# Editing a minibinder against the ATP synthase epsilon chain

The surface this binder covers is made mostly of strands, with nonpolar side chains bordered by charged ones and a proline-bearing loop along one side. It belongs to the ATP synthase epsilon chain from Alphaproteobacteria.

Target sequence: MSDTTNLEIVTPSMVLVSEPVEMVVVPGADGQIGALPRHSKVMSTLDRGIVNIYNDSKISSRVMIDGGIVEINENSVVILAERAEKLDKVNKQILEEKLLDLKAQQNDTDPNISSLAAKNSSFLSAVLENIE

Starting binder: ERPLTPERLQRAFRRLKRFVEGIFRRRPPEGEDYRELERIIEEFDRVDPRDVGRQAALLSELMDLERRLVRAR

In silico complex, binder last:
């Protein structure tokens, strides 16, 4: 039986991942953090980047995130991300259409709408660059 | 791909709140940032726990505050 830690990746709107994993590598603000079972307690701000999830001694899935924090304890890893997207099972055409809508919203006269659209567009572009 | 329950939103909010309070303990806050933290906390405490949309919005506001604090330092 493989030793595992409980990984959760959540955004304000959804739970993206909730499963036991052998290891997860997260893009911490001061560098990448490898979280294994029985890891000491850490909390850190996260940079935009890819969360690599390991099972069977290899990367089993990848999640792109933008913004947030990670809390690592001895038997759990909780990632609270402002934006997150699974890279393994995305519909590229749907994301491309979403990106076109976001780019149009960047021209909105309401600066709250245009600013948020710019952030979401930037993130979605990065997602598209990282999928096959 | 499951929506957040009120319980998970509250737990996420508490985690982020503790993290931000930790930042303030290491670097005493400037007045506007502390008032914003207090406003977000007070509003979260007043929101109907079943109003998931409002709770999620407040969590997002707290995440924006955390990002600004980290980048300002």
């Amino acid at each position: 039986m493989s030793d595992t830690t409980n990984l959760e990746i959540v955004t304000p709107s959804m739970v993206l991942v909730s499963e036991p994993v052998e290891m997860v590598v997260v893009p911490g603000a001061d560098g990448q953090i490898g979280a294994l079972p029985r890891h000491s307690k850490v909390m850190s701000t996260l940079d935009r980047g890819i969360v690599n999830i390991y099972n069977d001694s290899k990367i089993s899935s990848r999640v792109m995130i933008d913004g947030g924090i990670v809390e690592i304890n001895e038997n759990s890893v909780v990632i609270l991300a402002e934006r997150a997207e699974k890279l393994d099972k995305v519909n590229k055409q749907i994301l491309e259409e979403k990106l076109l809508d976001l780019k149009a919203q960047q021209n909105d006269t309401d600066p709250n709408i245009s600013s948020l659209a710019a952030k979401n567009s930037s993130f979605l572009s990065a997602v598209l660059e990282n999928i096959e | 791909e499951r929506p957040l329950t009120p319980e998970r939103l509250q737990r996420a909010f508490r985690r982020l709140k503790r993290f931000v309070e930790g930042i303030f303990r290491r670097r005493p806050p400037e007045g506007e940032d502390y008032r914003e933290l207090e406003r977000i906390i007070e509003e979260f405490d007043r929101v109907d726990p079943r109003d998931v949309g409002r709770q999620a919005a407040l969590l997002s506001e707290l995440m924006d505050l955390e990002r600004r604090l980290v980048r300002a330092r």

The 73-residue binder meets the target through its N-terminal loop and its first and third helices. Each variant edits the current lead, the best design so far. All structures and binding outcomes here are computed by a predictive model, and none is measured.

## Histidine in place of Glu66

Problem: The binder's Glu66, on helix 3, hydrogen-bonds to the target's Thr45 and rests against Ile69. If you tried histidine here, what would you anticipate for binding?

Solution: A predicted improvement, and the variant becomes the current lead. His66 keeps the hydrogen bond and packs against the target's Thr45, Gly68 and Ile69. Its ring probably suits this uncharged patch by combining a polar group with a flat packing surface.

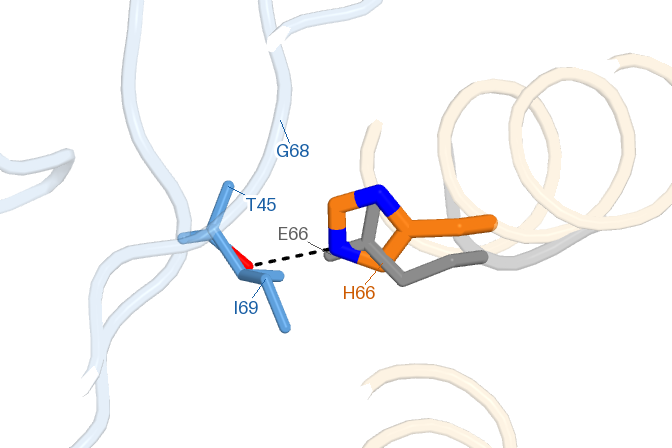
Histidine in place of Glu66 beside Thr45, Gly68 and Ile69, with the old side chain gray, the new one orange and target residues blue. Dashes in these pictures mark polar contacts in a single prediction; a bond that most other predictions lack is treated as absent in the text.

## Arginine in place of Met63

Problem: Met63, on helix 3, lies against the target's Pro12, Leu80, Ala81 and Glu82. Were the binder to carry arginine here, how would it fare against the current lead?

Solution: Likely far worse, with no reliable bound structure. Burying a charge at this largely nonpolar site may be too costly, even with the target's Glu82 nearby.

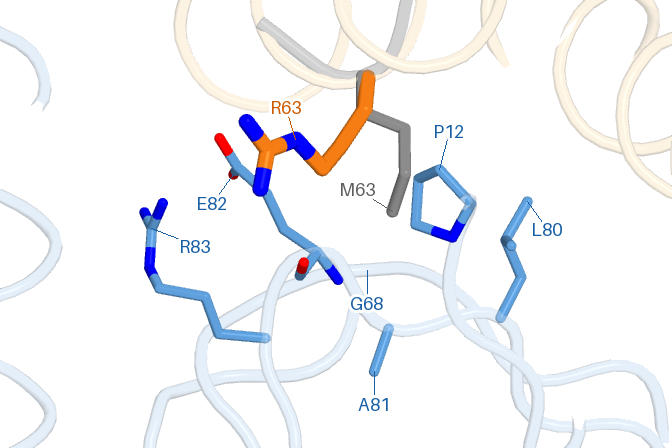
Arginine in place of Met63, overlaid on the earlier pose near the target's Pro12, Leu80, Ala81 and Glu82.

## Tryptophan in place of Arg2, valine in place of Ala12, glutamine in place of Phe19

Problem: Arg2 forms a backbone hydrogen bond with the target's Val15. On helix 1, Ala12 touches the target's Leu80, and Phe19 covers Met43, Ser44, Thr45 and Ile69. Is this combination an upgrade?

Solution: No, a large predicted downgrade, and the model cannot place the binder with confidence. Losing the ring of Phe19 is a plausible cause, but any of the edits could contribute.

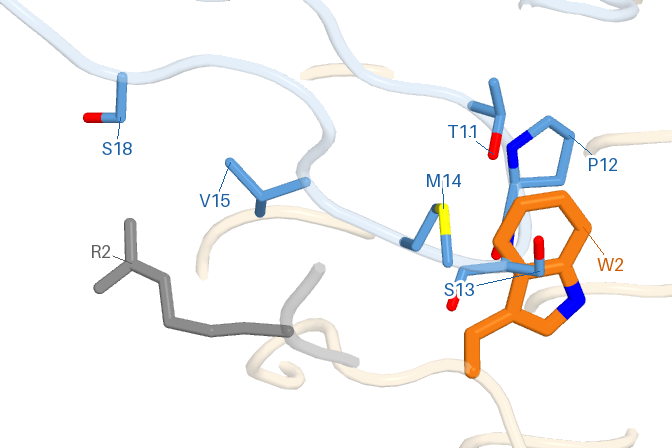
Tryptophan in place of Arg2, overlaid on the earlier pose near the target's Ser13, Met14 and Val15.

## Arginine in place of Glu1, asparagine in place of Pro3

Problem: In the N-terminal loop, Glu1 grazes the target's Met14, Val15, Leu16 and Lys86, while Pro3 brushes Ser13 and Met14. Would swapping the current lead for this variant improve our hit?

Solution: No, a major predicted setback, with no dependable docking. Such light contacts do not explain it, though proline may help hold the loop in shape.

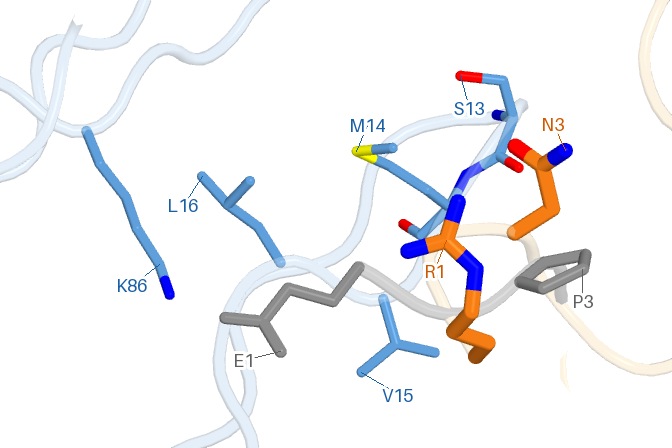
Arginine in place of Glu1 and asparagine in place of Pro3, overlaid on the earlier pose near the target's Ser13 to Leu16 and Lys86.

## Phenylalanine in place of Leu4

Problem: The loop's Leu4 nestles among the target's Val10, Pro12, Ser13, Met14 and Val15. Does phenylalanine make a tighter or a looser binder than the current lead?

Solution: Much looser, by prediction, and the binder's placement becomes uncertain. Both side chains are nonpolar, so the larger, rigid ring probably fits this niche poorly.

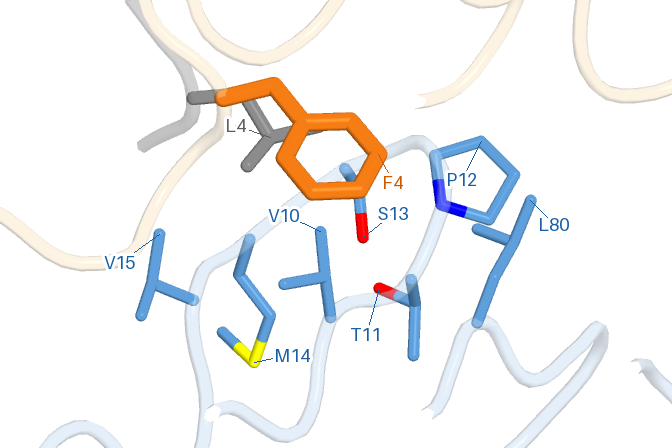
Phenylalanine in place of Leu4, overlaid on the earlier pose near the target's Val10 to Val15.

## Threonine in place of Phe19

Problem: Phe19 spans the target's Met43, Ser44, Thr45 and Ile69. What would you expect for binding with threonine here?

Solution: A predicted decline. Thr19 reaches only the target's Ile69, and the binder's His66 stops packing on that residue. The patch seems to need a broad nonpolar side chain, which also fits the earlier glutamine variant.

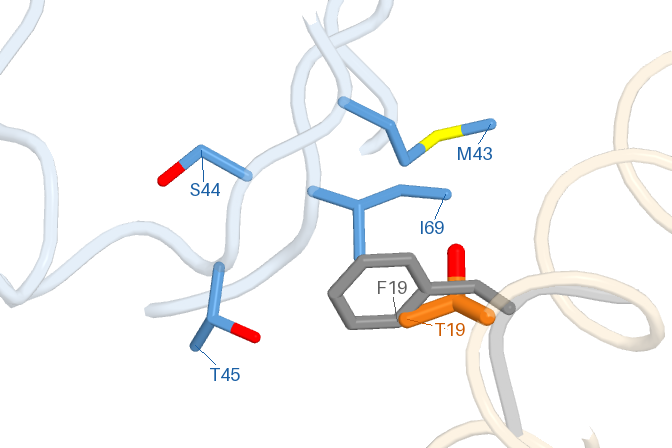
Threonine in place of Phe19, with the target's Met43, Ser44, Thr45 and Ile69.

## Aspartate in place of Arg8, leucine in place of Met63

Problem: Arg8, on helix 1, forms a salt bridge with the target's Glu8 and touches Val15. Met63 contacts the target's Pro12, Leu80, Ala81 and Glu82. How would a binder with both edits compare with the current lead?

Solution: Likely better, and both edits carry forward. Asp8 gives up the salt bridge and only skims the target's Val15, while Leu63 retains Pro12, Leu80 and Glu82. Elsewhere, the binder's Arg2 settles against the target's Val15 and its Asp64 pairs with the target's Lys119. Leucine may fit more snugly, but neither edit can be credited alone.

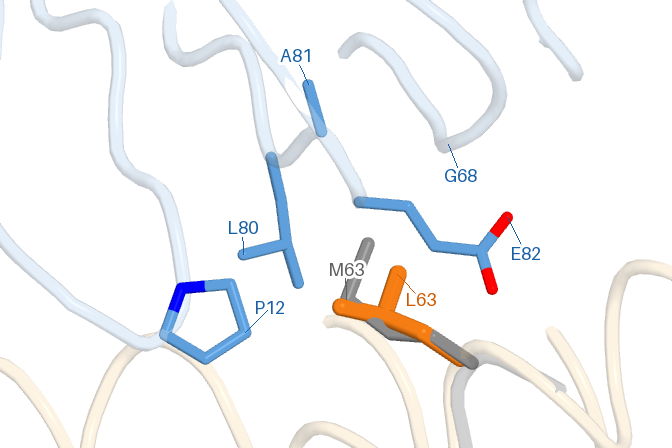
Leucine in place of Met63, with the target's Pro12, Leu80, Ala81 and Glu82.

## Leucine in place of Arg15

Problem: Arg15, on helix 1, forms a salt bridge with the target's Glu71 and leans on Val78. Is leucine an upgrade?

Solution: No, more of a predicted sidegrade, so Arg15 stays. Leu15 packs against the target's Met43, Ile69, Glu71 and Val78, and the binder's Arg2 and Arg11 pair with the target's Glu8. These gains may offset the lost salt bridge.

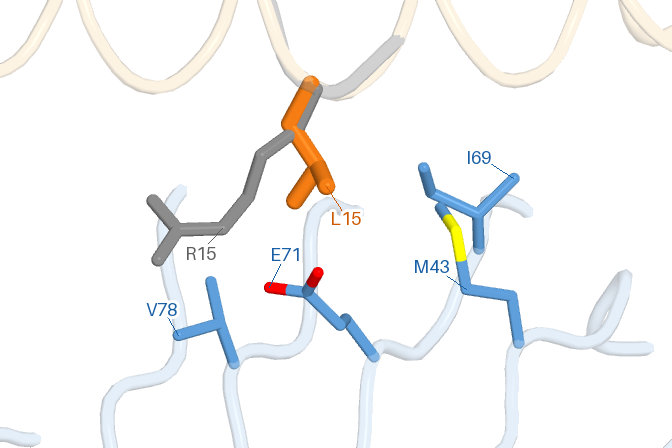
Leucine in place of Arg15, with the target's Met43, Ile69, Glu71 and Val78.

## Proline in place of Ala12, phenylalanine in place of Leu16, glutamate in place of Arg18

Problem: Along helix 1, Ala12 touches the target's Leu80, Leu16 touches Ile69 and Leu80, and Arg18 pairs with Glu71. Would adopting this variant improve our hit?

Solution: No, the model predicts a severe setback. Pro12 and Phe16 keep their target partners, but Glu18 has no lasting contact, and the binder's Arg15, Leu59 and His66 lose some packing. Proline may distort the helix, and glutamate may be repelled by the target's Glu71.

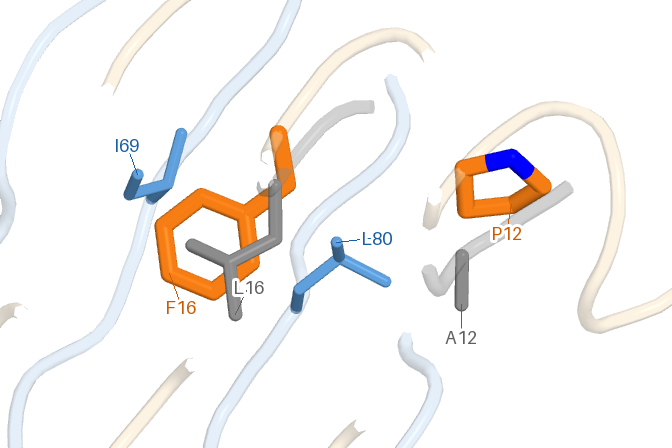
Proline in place of Ala12 and phenylalanine in place of Leu16, with the target's Ile69 and Leu80.

## Glycine in place of Glu1, proline in place of Gly53, phenylalanine in place of Leu59

Problem: Glu1 now rests on the target's Met14 and Leu16. On helix 3, Gly53 has no stable contact, and Leu59 meets the target's Pro12 and Leu80. Does this variant bind more tightly or more loosely than the current lead?

Solution: More tightly, by prediction, and it takes over as the current lead. Gly1 only grazes the target and Pro53 stays clear, while Phe59 adds the target's Thr11 to Pro12 and Leu80. The binder's Leu16 and Leu63 leave the target's Leu80, and Leu63 gains Ala81. The ring may fill this site better, though its effect is not isolated.

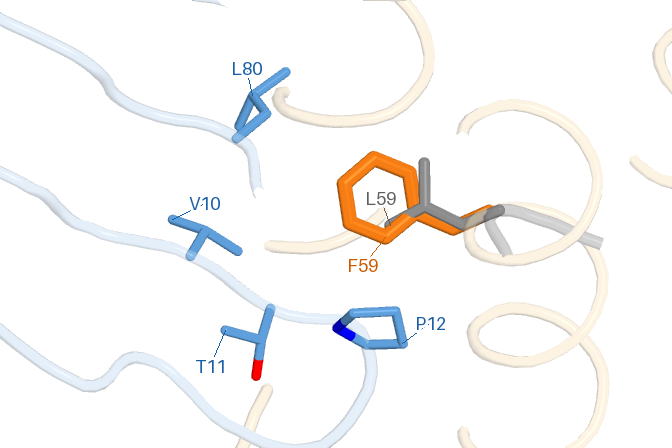
Phenylalanine in place of Leu59, with the target's Val10, Thr11, Pro12 and Leu80.

## Glycine in place of Arg2, proline in place of Asp64, lysine in place of Val70

Problem: Arg2 holds the target's Val15 by packing and a backbone hydrogen bond. On helix 3, Asp64 sits near the target's like-charged Glu82, and Val70 touches Thr45. What outcome would you anticipate for these edits?

Solution: A steep predicted decline. Gly2 keeps only the backbone bond, and Pro64 touches the target's Glu82. Lys70 hydrogen-bonds to the target's Thr45, while the binder's His66 loses its own bond there. A proline within helix 3 and a floppier loop could both be costly.

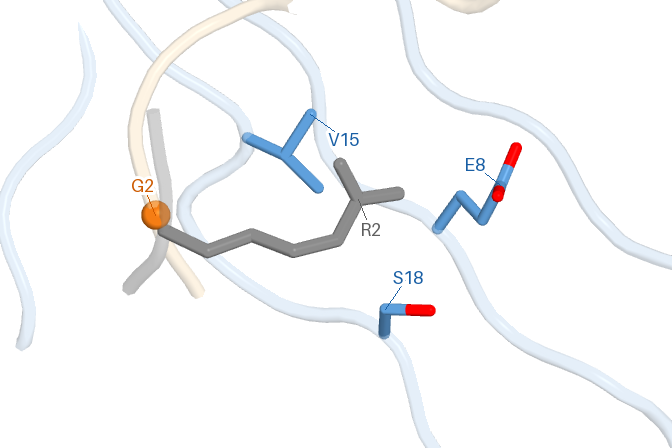
Glycine in place of Arg2, with the target's Glu8, Val15 and Ser18.

## Glutamate in place of Asp8, histidine in place of Ser60, methionine in place of Leu63

Problem: Asp8 now touches the target's Val15. On helix 3, Ser60 meets the target's Pro12 and hydrogen-bonds to Glu82, while Leu63 contacts Pro12, Ala81 and Glu82. How would this variant fare against the current lead?

Solution: Likely worse. The new Glu8 only brushes the target's Val15, His60 keeps the hydrogen bond, and Met63 adds the target's Leu80. However, the binder's Leu4 trades the target's Pro12 for Val10, and Phe59 loses Thr11. The longer side chains may be displacing their neighbors.

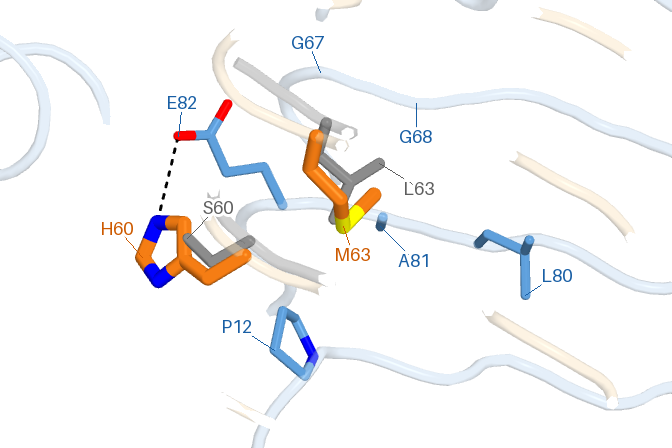
Histidine in place of Ser60 and methionine in place of Leu63, with the target's Pro12, Leu80, Ala81 and Glu82.

## Histidine in place of Arg15, isoleucine in place of Leu63

Problem: Arg15 pairs with the target's Glu71 and touches Val78, while Leu63 meets the target's Pro12, Ala81 and Glu82. Are these edits an upgrade?

Solution: No, a predicted downgrade. His15 hydrogen-bonds to the target's Glu71 but loses Val78, and Ile63 loses Ala81. The binder's Arg11 gains a salt bridge with the target's Glu8, apparently too little to make up for thinner packing at either site.

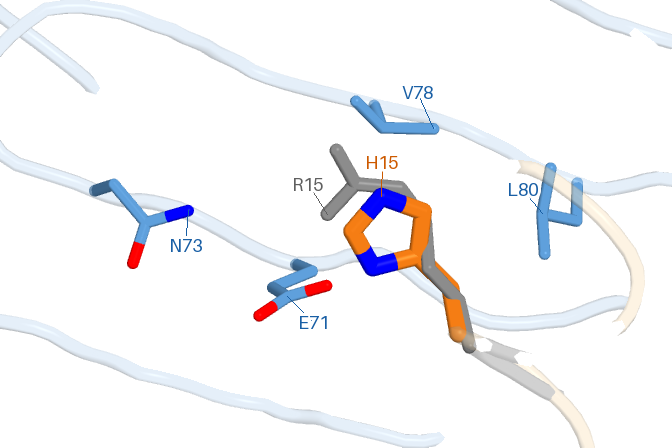
Histidine in place of Arg15, with the target's Glu71, Asn73, Val78 and Leu80.

## Aspartate in place of Ala12, proline in place of Phe59

Problem: Ala12 and Phe59 both touch the target's Leu80, and Phe59 also covers Thr11 and Pro12. Would switching to this variant improve our hit?

Solution: No, a large setback is predicted. Asp12 puts a charge against the target's nonpolar Leu80, and Pro59 makes no lasting contact. The binder's Leu63 loses the target's Ala81, and its Arg67 loses the target's Asp66. Charge burial, lost packing and a strained helix are all plausible causes.

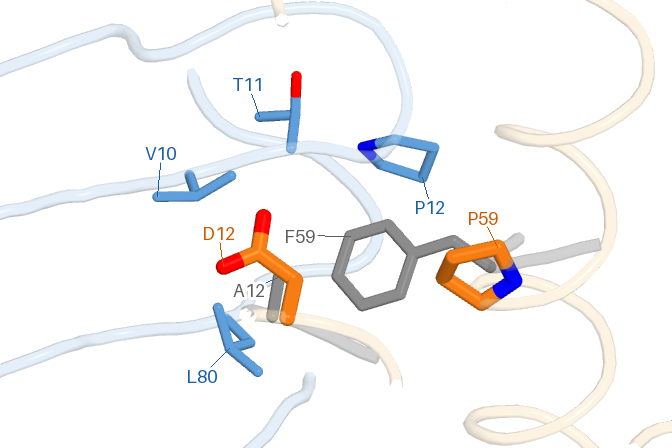
Aspartate in place of Ala12 and proline in place of Phe59, with the target's Val10, Thr11, Pro12 and Leu80.

## Valine in place of Leu16, tyrosine in place of Phe59, alanine in place of Val70

Problem: Leu16 rests on the target's Ile69, Phe59 on Thr11, Pro12 and Leu80, and Val70 on Thr45. Is this variant a tighter or a looser binder?

Solution: Neither; predicted affinity roughly matches the current lead, which stays. Val16 touches the target's Ile69 and Leu80. Tyr59 keeps the ring's contacts and adds packing and a hydrogen bond to the backbone of the target's Val10, while Ala70 scarcely reaches Thr45. Gains and losses may cancel.

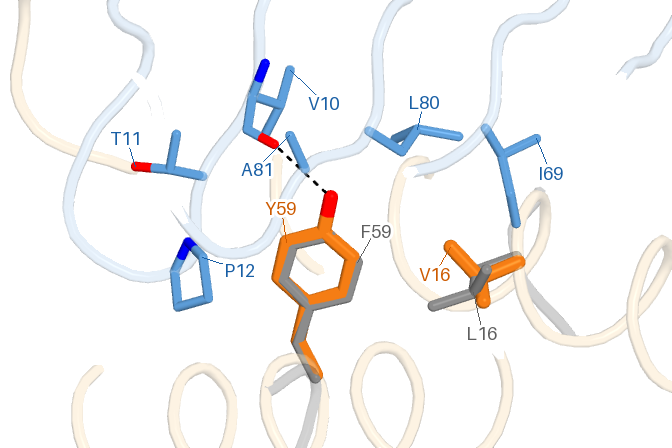
Valine in place of Leu16 and tyrosine in place of Phe59, with the target's Val10, Thr11, Pro12, Ile69 and Leu80.

## Tyrosine in place of Phe59, glutamate in place of Arg67

Problem: Phe59 covers the target's Thr11, Pro12 and Leu80. Arg67, on helix 3, pairs with the target's Asp66 but lies near its like-charged Arg48 and Arg83. What would you expect from these edits?

Solution: Essentially no predicted change, so neither is kept. Tyr59 again bonds to the backbone of the target's Val10, and Glu67 pairs with the target's Arg83. This mixed-charge edge seems to offer a partner for either sign.

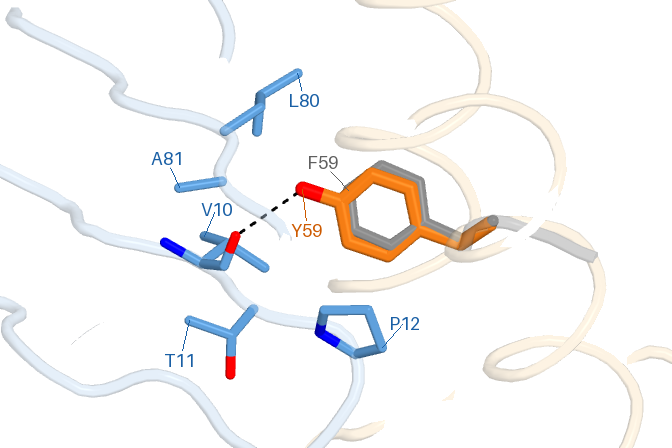
Tyrosine in place of Phe59, with the target's Val10, Thr11, Pro12, Leu80 and Ala81.

## Tyrosine in place of Asp64

Problem: Asp64 sits close to the target's Glu82, and both are negative. With tyrosine here, how would the binder fare against the current lead?

Solution: Likely on par, and Asp64 stays. Tyr64 makes only glancing contact with the target's Glu82, which suggests that the repulsion costs little.

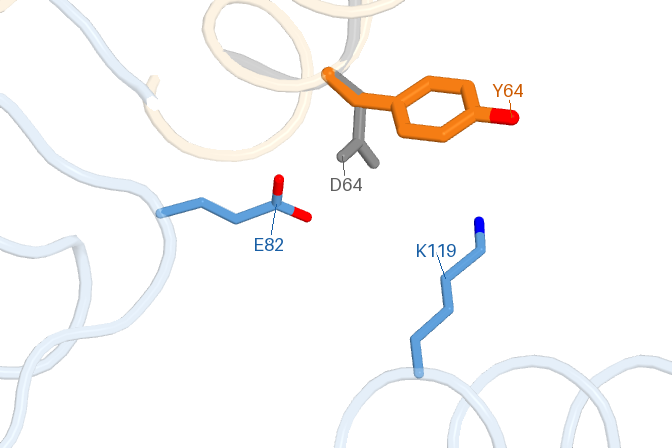
Tyrosine in place of Asp64, with the target's Glu82 and Lys119.

## Tyrosine in place of Asp8, tyrosine in place of Ala56

Problem: Asp8 touches the target's Val15, and Ala56, on helix 3, touches the target's Pro12. Is this pair of edits an upgrade?

Solution: No, a sharp predicted downgrade, with no trustworthy bound structure. One or both rings may be too bulky for the space.

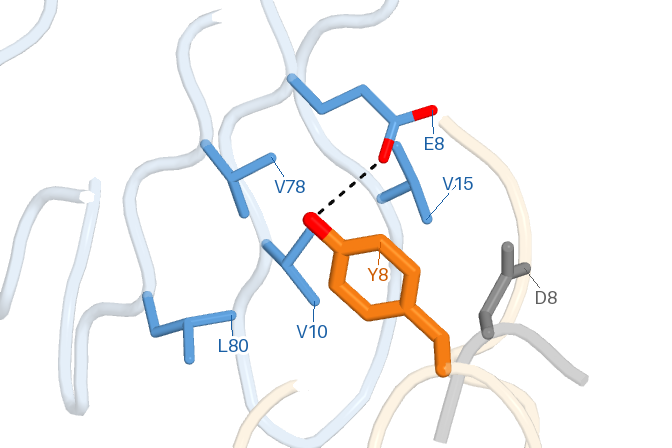
Tyrosine in place of Asp8, overlaid on the earlier pose near the target's Glu8, Val10, Val15, Val78 and Leu80.

## What this target wants

The best design carries Gly1, Asp8, Pro53, Phe59, Leu63 and His66. It is predicted to bind far better than the starting binder, with a confidently modelled interface.

Final binder: GRPLTPEDLQRAFRRLKRFVEGIFRRRPPEGEDYRELERIIEEFDRVDPRDVPRQAALFSELLDLHRRLVRAR

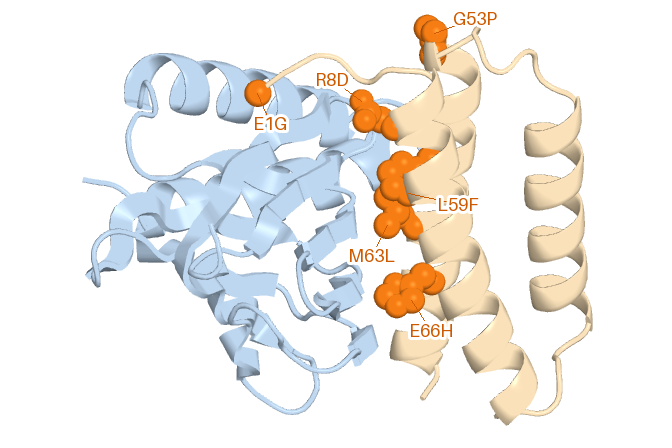
The final complex, with the target pale blue, the binder pale orange and side chains that differ from the start as orange spheres.

The predictions favor closely fitted nonpolar packing around the target's Pro12 and Leu80. In the binder, that means leucine at 4 and 63, an aromatic ring at 59, and probably small residues at 12 and 56. Around the target's Thr45 and Ile69, they favor phenylalanine at binder position 19 and histidine at 66. Single edits support the choices at 4, 19 and 66 and argue against arginine at 63; the rest is inferred from combined edits.

Charged contacts look more negotiable. The binder's Arg15 and Arg18 pair with the target's Glu71, but leucine serves about as well at 15, and positions 64 and 67 appear tolerant.

The predictions disfavor charge in the nonpolar center, extra bulk at 4 and a small polar residue at 19. More tentatively, they warn against proline at 12, 59 or 64 and against disturbing the N-terminal loop where it follows the target's Val15.